A nanobody against ribosomal protein uL6

The target is large ribosomal subunit protein uL6 from Dehalococcoides mccartyi: MSRIGKMPIKVPLGIKVDINGNDVTVKGPKGTLSRSFRPEVTINREGDYLVVAPVGTDKATRAFFGLSRTLLDNMIVGVKDGFDKNLEIVGVGMRADKDGDKVVFKVGFSHSVTVAPPAGITLSVDGTTKVKVSGINKEDVGQMAAEIRSIRKPDHYMGKGIRYAGEYVRIKPGKAIGKGAK

The starting binder is a nanobody: EVKLVESGGGLVQPGGSLRLSCAASGFIVENHETGWYRQTPGKQRDLVADIIKEYITAYGDSVKGRFTISRDNTKNTVYLQMNSLKPEDTAVYYCARVDTIGDTKYYYWGQGTQVTVSS

Modelled complex:
Amino acid sequence: MSRIGKMPIKVPLGIKVDINGNDVTVKGPKGTLSRSFRPEVTINREGDYLVVAPVGTDKATRAFFGLSRTLLDNMIVGVKDGFDKNLEIVGVGMRADKDGDKVVFKVGFSHSVTVAPPAGITLSVDGTTKVKVSGINKEDVGQMAAEIRSIRKPDHYMGKGIRYAGEYVRIKPGKAIGKGAK
Amino acid sequence: EVKLVESGGGLVQPGGSLRLSCAASGFIVENHETGWYRQTPGKQRDLVADIIKEYITAYGDSVKGRFTISRDNTKNTVYLQMNSLKPEDTAVYYCARVDTIGDTKYYYWGQGTQVTVSS
Repeated sequence: MSRIGKMPIKVPLGIKVDINGNDVTVKGPKGTLSRSFRPEVTINREGDYLVVAPVGTDKATRAFFGLSRTLLDNMIVGVKDGFDKNLEIVGVGMRADKDGDKVVFKVGFSHSVTVAPPAGITLSVDGTTKVKVSGINKEDVGQMAAEIRSIRKPDHYMGKGIRYAGEYVRIKPGKAIGKGAK
Repeated sequence: EVKLVESGGGLVQPGGSLRLSCAASGFIVENHETGWYRQTPGKQRDLVADIIKEYITAYGDSVKGRFTISRDNTKNTVYLQMNSLKPEDTAVYYCARVDTIGDTKYYYWGQGTQVTVSS
């Protein structure tokens, strides 16, 4: 195993970390996160750093060690800076509109689709085509963004749909898309 | 075997309320797109309300604000709360599980429950 997996995690100024066995709570300007970590790891504070260490050398314990370090680092980044995932809507007449805390998508169906974000997630809309998913829990932000994209995945005909900002969408060359048995 | 059983239909006066229930077996409703459709004679089944994903819902324009879809995952049951009912809401209501494969939707339908709104 490389020494990179043992690198300590710096606790920035303004971040409070409480450790009780494997129960960790992290508080920062963006909010508070708590997690119970697997018993295959230990988590200790050493000055301004958090150190995650495996309790053994077997393959499963090394996997839990790597995951646990990443999850702890994400908690710190989340409460300090937050996480965002940007989405964009492509297609004539397709749009997103804010409705209180919810966002209403009109993406070429005969009906609209409403996303009511869970606690800890904020949706924002810039213009009518740019949607931002924000929160302090990286996993929750990623999952919500993926679910929104899945409302209308980009087609390969005209690239219409909801995509991640900067996502490459291959458009099929030269053939009439949708012609044939479909 | 996937099975959906609707209940709670009946006769109600305009402005009244009904709650439809859809008991599901053979799958876990939490893991699947499920919803309510309605049909009048001679017409196709129209979307009423759908839970596409945990926090993502769709409503037909004529029922938005009056009808609410929900589910109870511990009872594996999908509900449709229908308020401010109008004669135009008279139809057979079907519960469905919806599977999307590629660009094609596949439906598992219940037997339907009649809702009649009249004075």

The site combines a target strand, His111 to Val115, the loop after it, and a helix bearing Met144, Glu147 and Ser150. The binder starts with its second binding loop, CDR2, hydrogen-bonded along that strand. Numbering runs sequentially along each chain, not by an antibody scheme. Nothing here has been measured: structures and effects on binding alike come from computation. Each design modifies the best so far, the incumbent.

1. What happens if we change binder isoleucine 52 to lysine, isoleucine 101 to valine and threonine 104 to glycine? Ile52 rests on target Val113, while the other two, in CDR3, make no lasting contact. The design is predicted to destabilize the complex and is set aside. Lys52 hydrogen-bonds to target Ser150, and CDR3 meets the target's tail, but these gains may not repay the lost nonpolar contact.

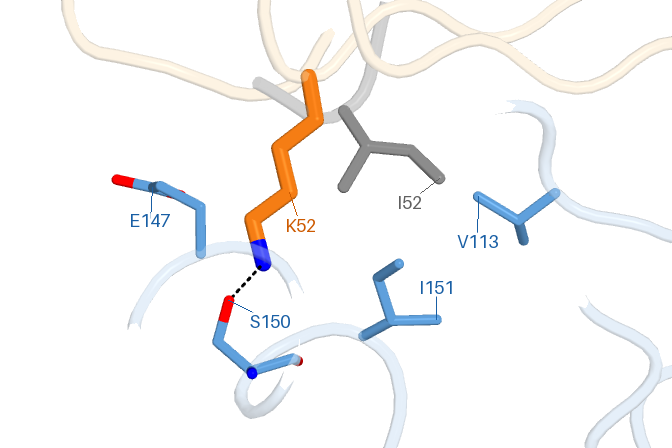
Isoleucine 52 to lysine, with the old side chain gray, the new one orange, and target Val113, Glu147, Ser150 and Ile151 blue. In every panel, a dashed line is a polar contact in that particular model; some don't hold up in repeat predictions, and the text doesn't count them.

2. How does tyrosine 55 to leucine fare? Tyr55 lies against target Pro118 and Met144 and shares a backbone hydrogen bond with Ala116. A less stable complex is predicted, so tyrosine stays. Leucine keeps the bond and touches target Ala116 and Pro118 but loses Met144, suggesting that the longer aromatic side chain better spans loop and helix.

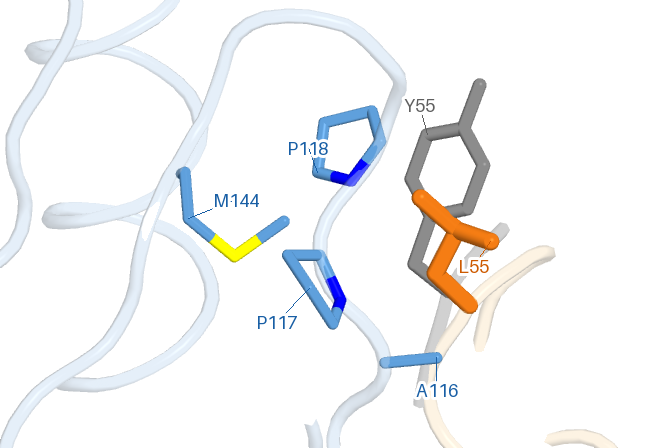
Tyrosine 55 to leucine, beside target Ala116, Pro117, Pro118 and Met144.

3. What about threonine 57 to asparagine, where the binder's backbone hydrogen-bonds to that of target Thr114? This is predicted to destabilize the complex greatly, and the incumbent stands. The binder can no longer be placed reliably. Either residue could supply a backbone bond, so the contacts leave the result unexplained.

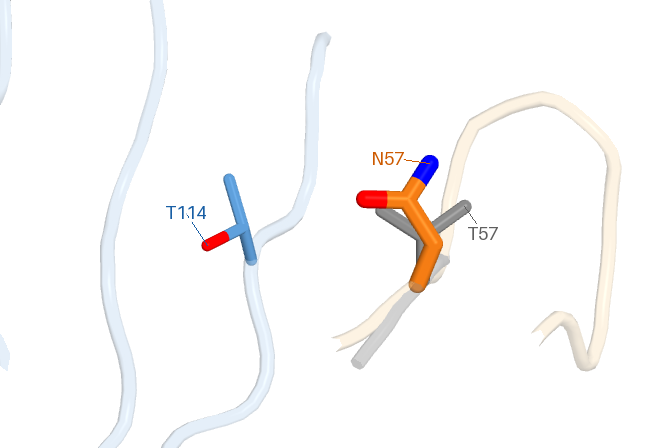
Threonine 57 to asparagine, beside target Thr114.

4. What follows from lysine 53 to histidine, tyrosine 55 to methionine and threonine 57 to serine? On the target, Lys53 touches Glu147, Tyr55 meets Ala116, Pro118 and Met144, and Thr57 pairs with Thr114. The predicted destabilization is large, and none is kept. No dependable binding geometry emerges; losing the Tyr55 ring may contribute, but the changes cannot be separated.

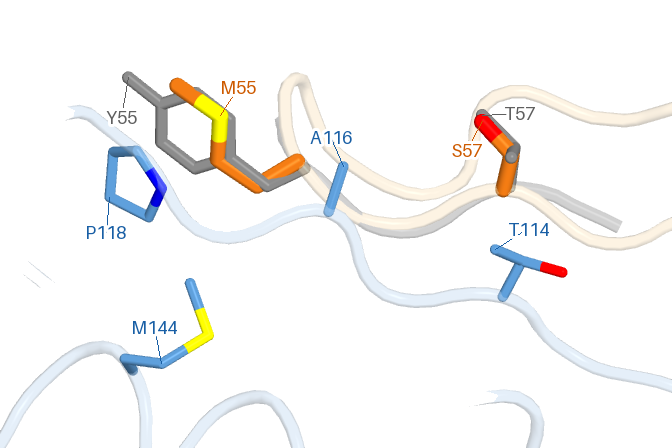
Tyrosine 55 to methionine and threonine 57 to serine, with target Thr114, Ala116, Pro118 and Met144.

5. Where do isoleucine 52 to valine, lysine 53 to tyrosine and isoleucine 56 to histidine take us? The first two positions touch target Val113 and Glu147 respectively, while Ile56 nestles among target Val115, Glu147 and Ile151. Together they are predicted to destabilize the complex severely and are dropped. The binder's placement becomes uncertain, perhaps because polar histidine suits the largely greasy seam between strand and helix poorly.

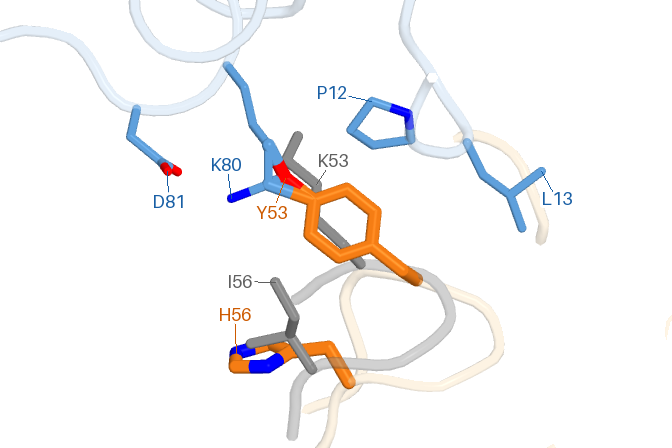
Lysine 53 to tyrosine and isoleucine 56 to histidine, with the old binder overlaid on the new pose near target Pro12, Leu13, Lys80 and Asp81.

6. And if isoleucine 56 to histidine comes with alanine 58 to threonine? Ile56 occupies that seam, and Ala58 leans on target His111. The prediction is a far less stable complex, leaving the incumbent in place. Again the geometry is unreliable. Histidine 56 is a shared suspect, though it is not tested alone.

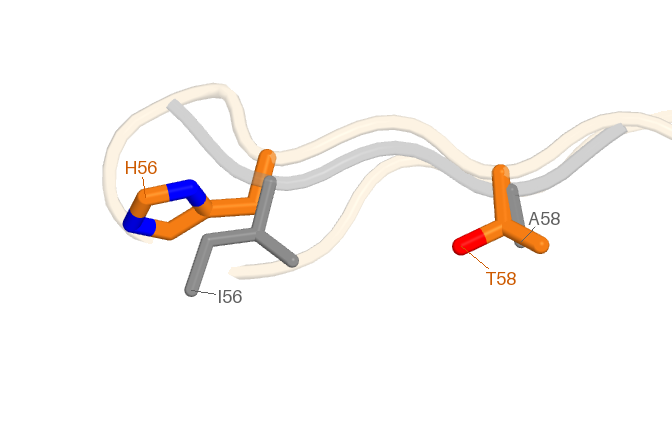
Isoleucine 56 to histidine and alanine 58 to threonine, with the old binder overlaid on the new pose.

7. What should we expect from lysine 53 to tyrosine with threonine 57 to asparagine? The old residues contact target Glu147 and Thr114 respectively. The pair is predicted to stabilize the complex greatly, and this design becomes the incumbent. Tyr53 lies against target Glu147 and Ser150, Asn57 keeps the backbone bond, and binder Ile56 reaches target Ile148. Since Asn57 alone fares badly, position 53 makes the difference here, whether through gaining tyrosine or shedding lysine.

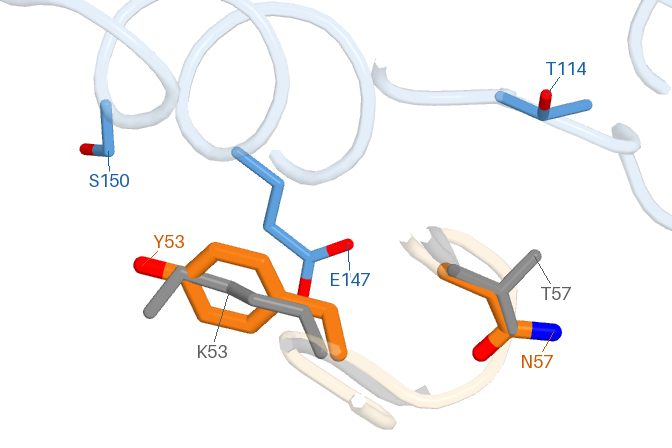
Lysine 53 to tyrosine and threonine 57 to asparagine, with target Thr114, Glu147 and Ser150.

8. What comes of asparagine 31 to lysine, threonine 100 to lysine and isoleucine 101 to valine? None of these CDR1 and CDR3 residues touches the target consistently. The design is predicted to stabilize the complex, and all three changes carry forward. Only Lys100 even grazes the target, at Ser150, so direct contacts hardly explain the gain.

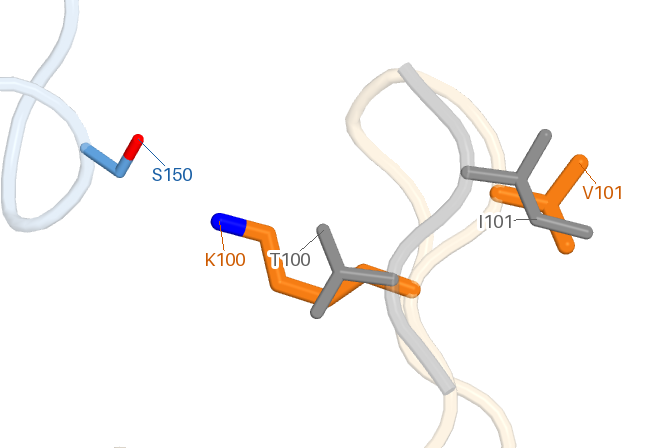
Threonine 100 to lysine and isoleucine 101 to valine, with target Ser150.

9. How does the complex respond to tyrosine 59 to serine? Tyr59 only brushes target His111 and Ser112. Strong destabilization is predicted, and the change is discarded. The binder has no trustworthy placement. Such faint contacts cannot account for this; perhaps a bulky side chain here supports the shape of CDR2.

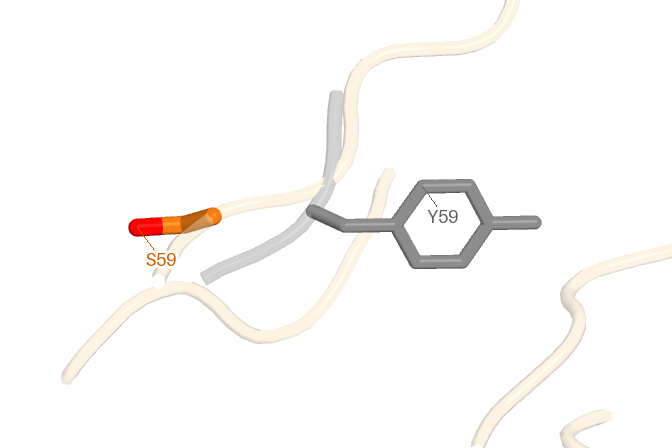
Tyrosine 59 to serine, with the old binder overlaid on the new pose.

10. What if we combine alanine 58 to threonine, tyrosine 59 to glutamine and lysine 100 to histidine? Ala58 skims target His111 to Val113, Tyr59 the first two of those, and Lys100 target Ser150. This is predicted to destabilize the complex sharply, so the incumbent remains. No clear arrangement emerges. Crowding at 58 or polarity at 59 could be responsible.

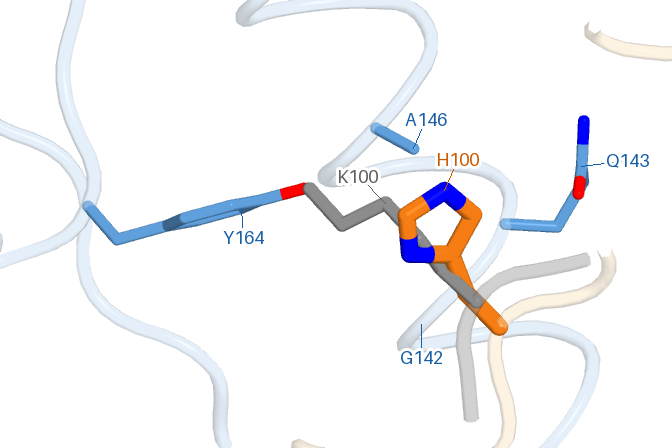
Lysine 100 to histidine, with the old binder overlaid on the new pose near target Gly142, Gln143, Ala146 and Tyr164.

11. How about tyrosine 55 to leucine, isoleucine 56 to tryptophan and alanine 58 to asparagine? Tyr55 spans the target's loop and helix, Ile56 meets target Val115, Glu147, Ile148 and Ile151, and Ala58 skims the strand. The complex is predicted to be heavily destabilized, and all three are abandoned. The new contacts are too uncertain to read, though tryptophan may be too large for the seam.

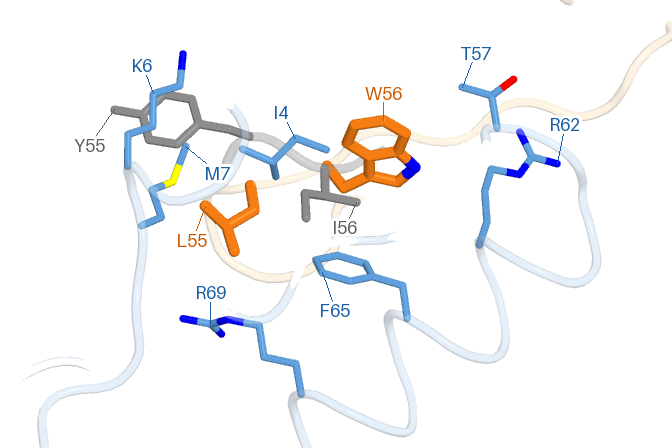
Isoleucine 56 to tryptophan and tyrosine 55 to leucine, with the old binder overlaid on the new pose near target residues including Ile4, Met7, Arg62 and Phe65.

12. What does tyrosine 53 to asparagine do, given that the ring rests on target Glu147? It is predicted to stabilize the complex slightly, giving a new incumbent. Asn53 scarcely meets Glu147, but binder Tyr59 and Asp61 gain backbone hydrogen bonds to target Ser112 and Ser110. Binder Ala58 replaces Ile52 against target Val113, and Ile56 loses target Ile148 and Ile151. Longer strand pairing seems to just outweigh the lost packing, and the ring at 53 proves dispensable.

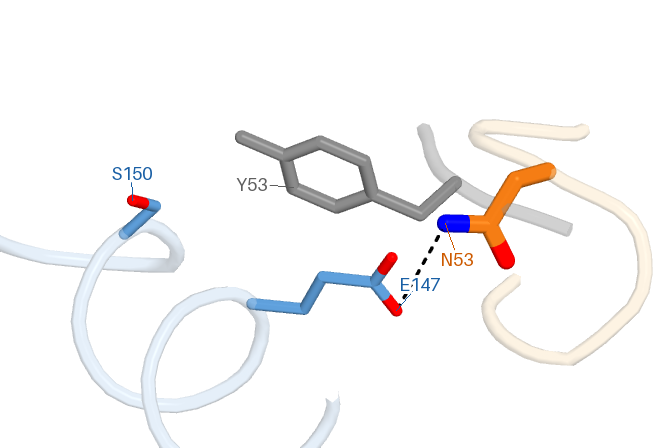
Tyrosine 53 to asparagine, beside target Glu147 and Ser150.

13. What of tyrosine 59 to leucine, now that this position pairs with the backbone of target Ser112? A small stabilization is predicted, and leucine is kept. The backbone bond survives, although binder Ala58 eases off target Val113, and binder Lys64 loses a hydrogen bond to target Ser112 and nears the like-charged target Lys106. These shifts do not explain the gain. Set beside serine and glutamine, leucine suggests that hydrophobic bulk matters here.

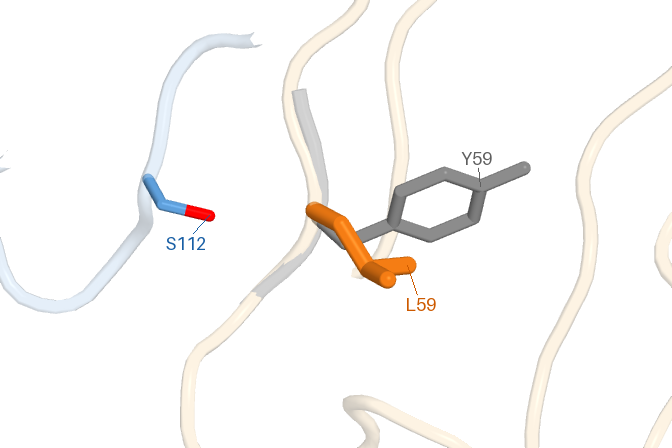
Tyrosine 59 to leucine, beside target Ser112.

14. What is the effect of asparagine 57 to methionine, at the backbone link to target Thr114? Predicted stability is essentially unchanged, and the incumbent holds. The link persists, and binder Asn53 gains a hydrogen bond to target Glu147. A backbone contact can plausibly accommodate different side chains, though the third design shows that this tolerance depends on the surrounding sequence.

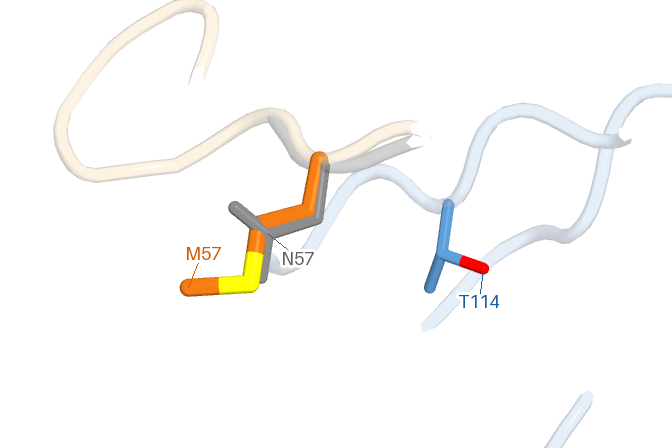
Asparagine 57 to methionine, beside target Thr114.

15. How do tyrosine 55 to methionine and alanine 58 to tyrosine fare together? Tyr55 still meets target Ala116, Pro118 and Met144, and Ala58 lightly touches the strand. They are predicted to destabilize the complex greatly, and neither is adopted. The binder's position is unresolved; losing a ring at 55 and forcing one in at 58 are both plausible causes.

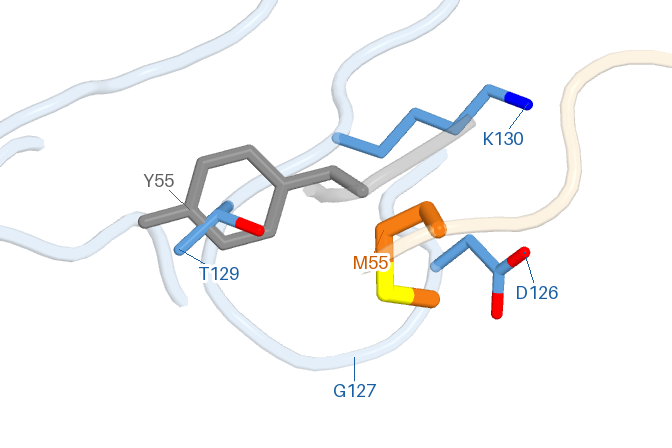
Tyrosine 55 to methionine, with the old binder overlaid on the new pose near target Asp126, Gly127, Thr129 and Lys130.

The best design is the thirteenth, with a confidently modelled interface and a complex predicted to be far more stable than the starting one. It carries Lys31, Asn53, Asn57, Leu59, Lys100 and Val101: EVKLVESGGGLVQPGGSLRLSCAASGFIVEKHETGWYRQTPGKQRDLVADIINEYINALGDSVKGRFTISRDNTKNTVYLQMNSLKPEDTAVYYCARVDKVGDTKYYYWGQGTQVTVSS

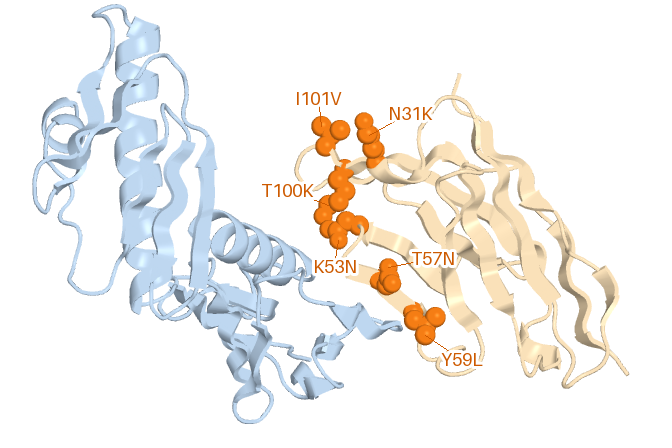
The final complex, with the target pale blue, the binder pale orange, and side chains that differ from the start as orange spheres.

What, then, does this target want? The predictions favor a binder that pairs along its strand, with backbone hydrogen bonds from binder positions 55, 57, 59 and 61 to target Ala116, Thr114, Ser112 and Ser110 respectively. They favor tyrosine at 55 against target Pro118 and Met144, isoleucine at 56 against target Val115 and Glu147, a small residue at 58 and hydrophobic bulk at 59. Neutral asparagine or tyrosine serves at 53 alongside Asn57, and those positions are best judged together. Binder Leu47 also rests on target His111, and binder Asp103 forms a salt bridge with target Lys153.

The predictions argue against leucine at 55, serine at 59, and Asn57 while Lys53 remains. They also disfavor lysine at 52, methionine at 55, histidine or tryptophan at 56 and larger residues at 58, though those warnings rest on combined changes.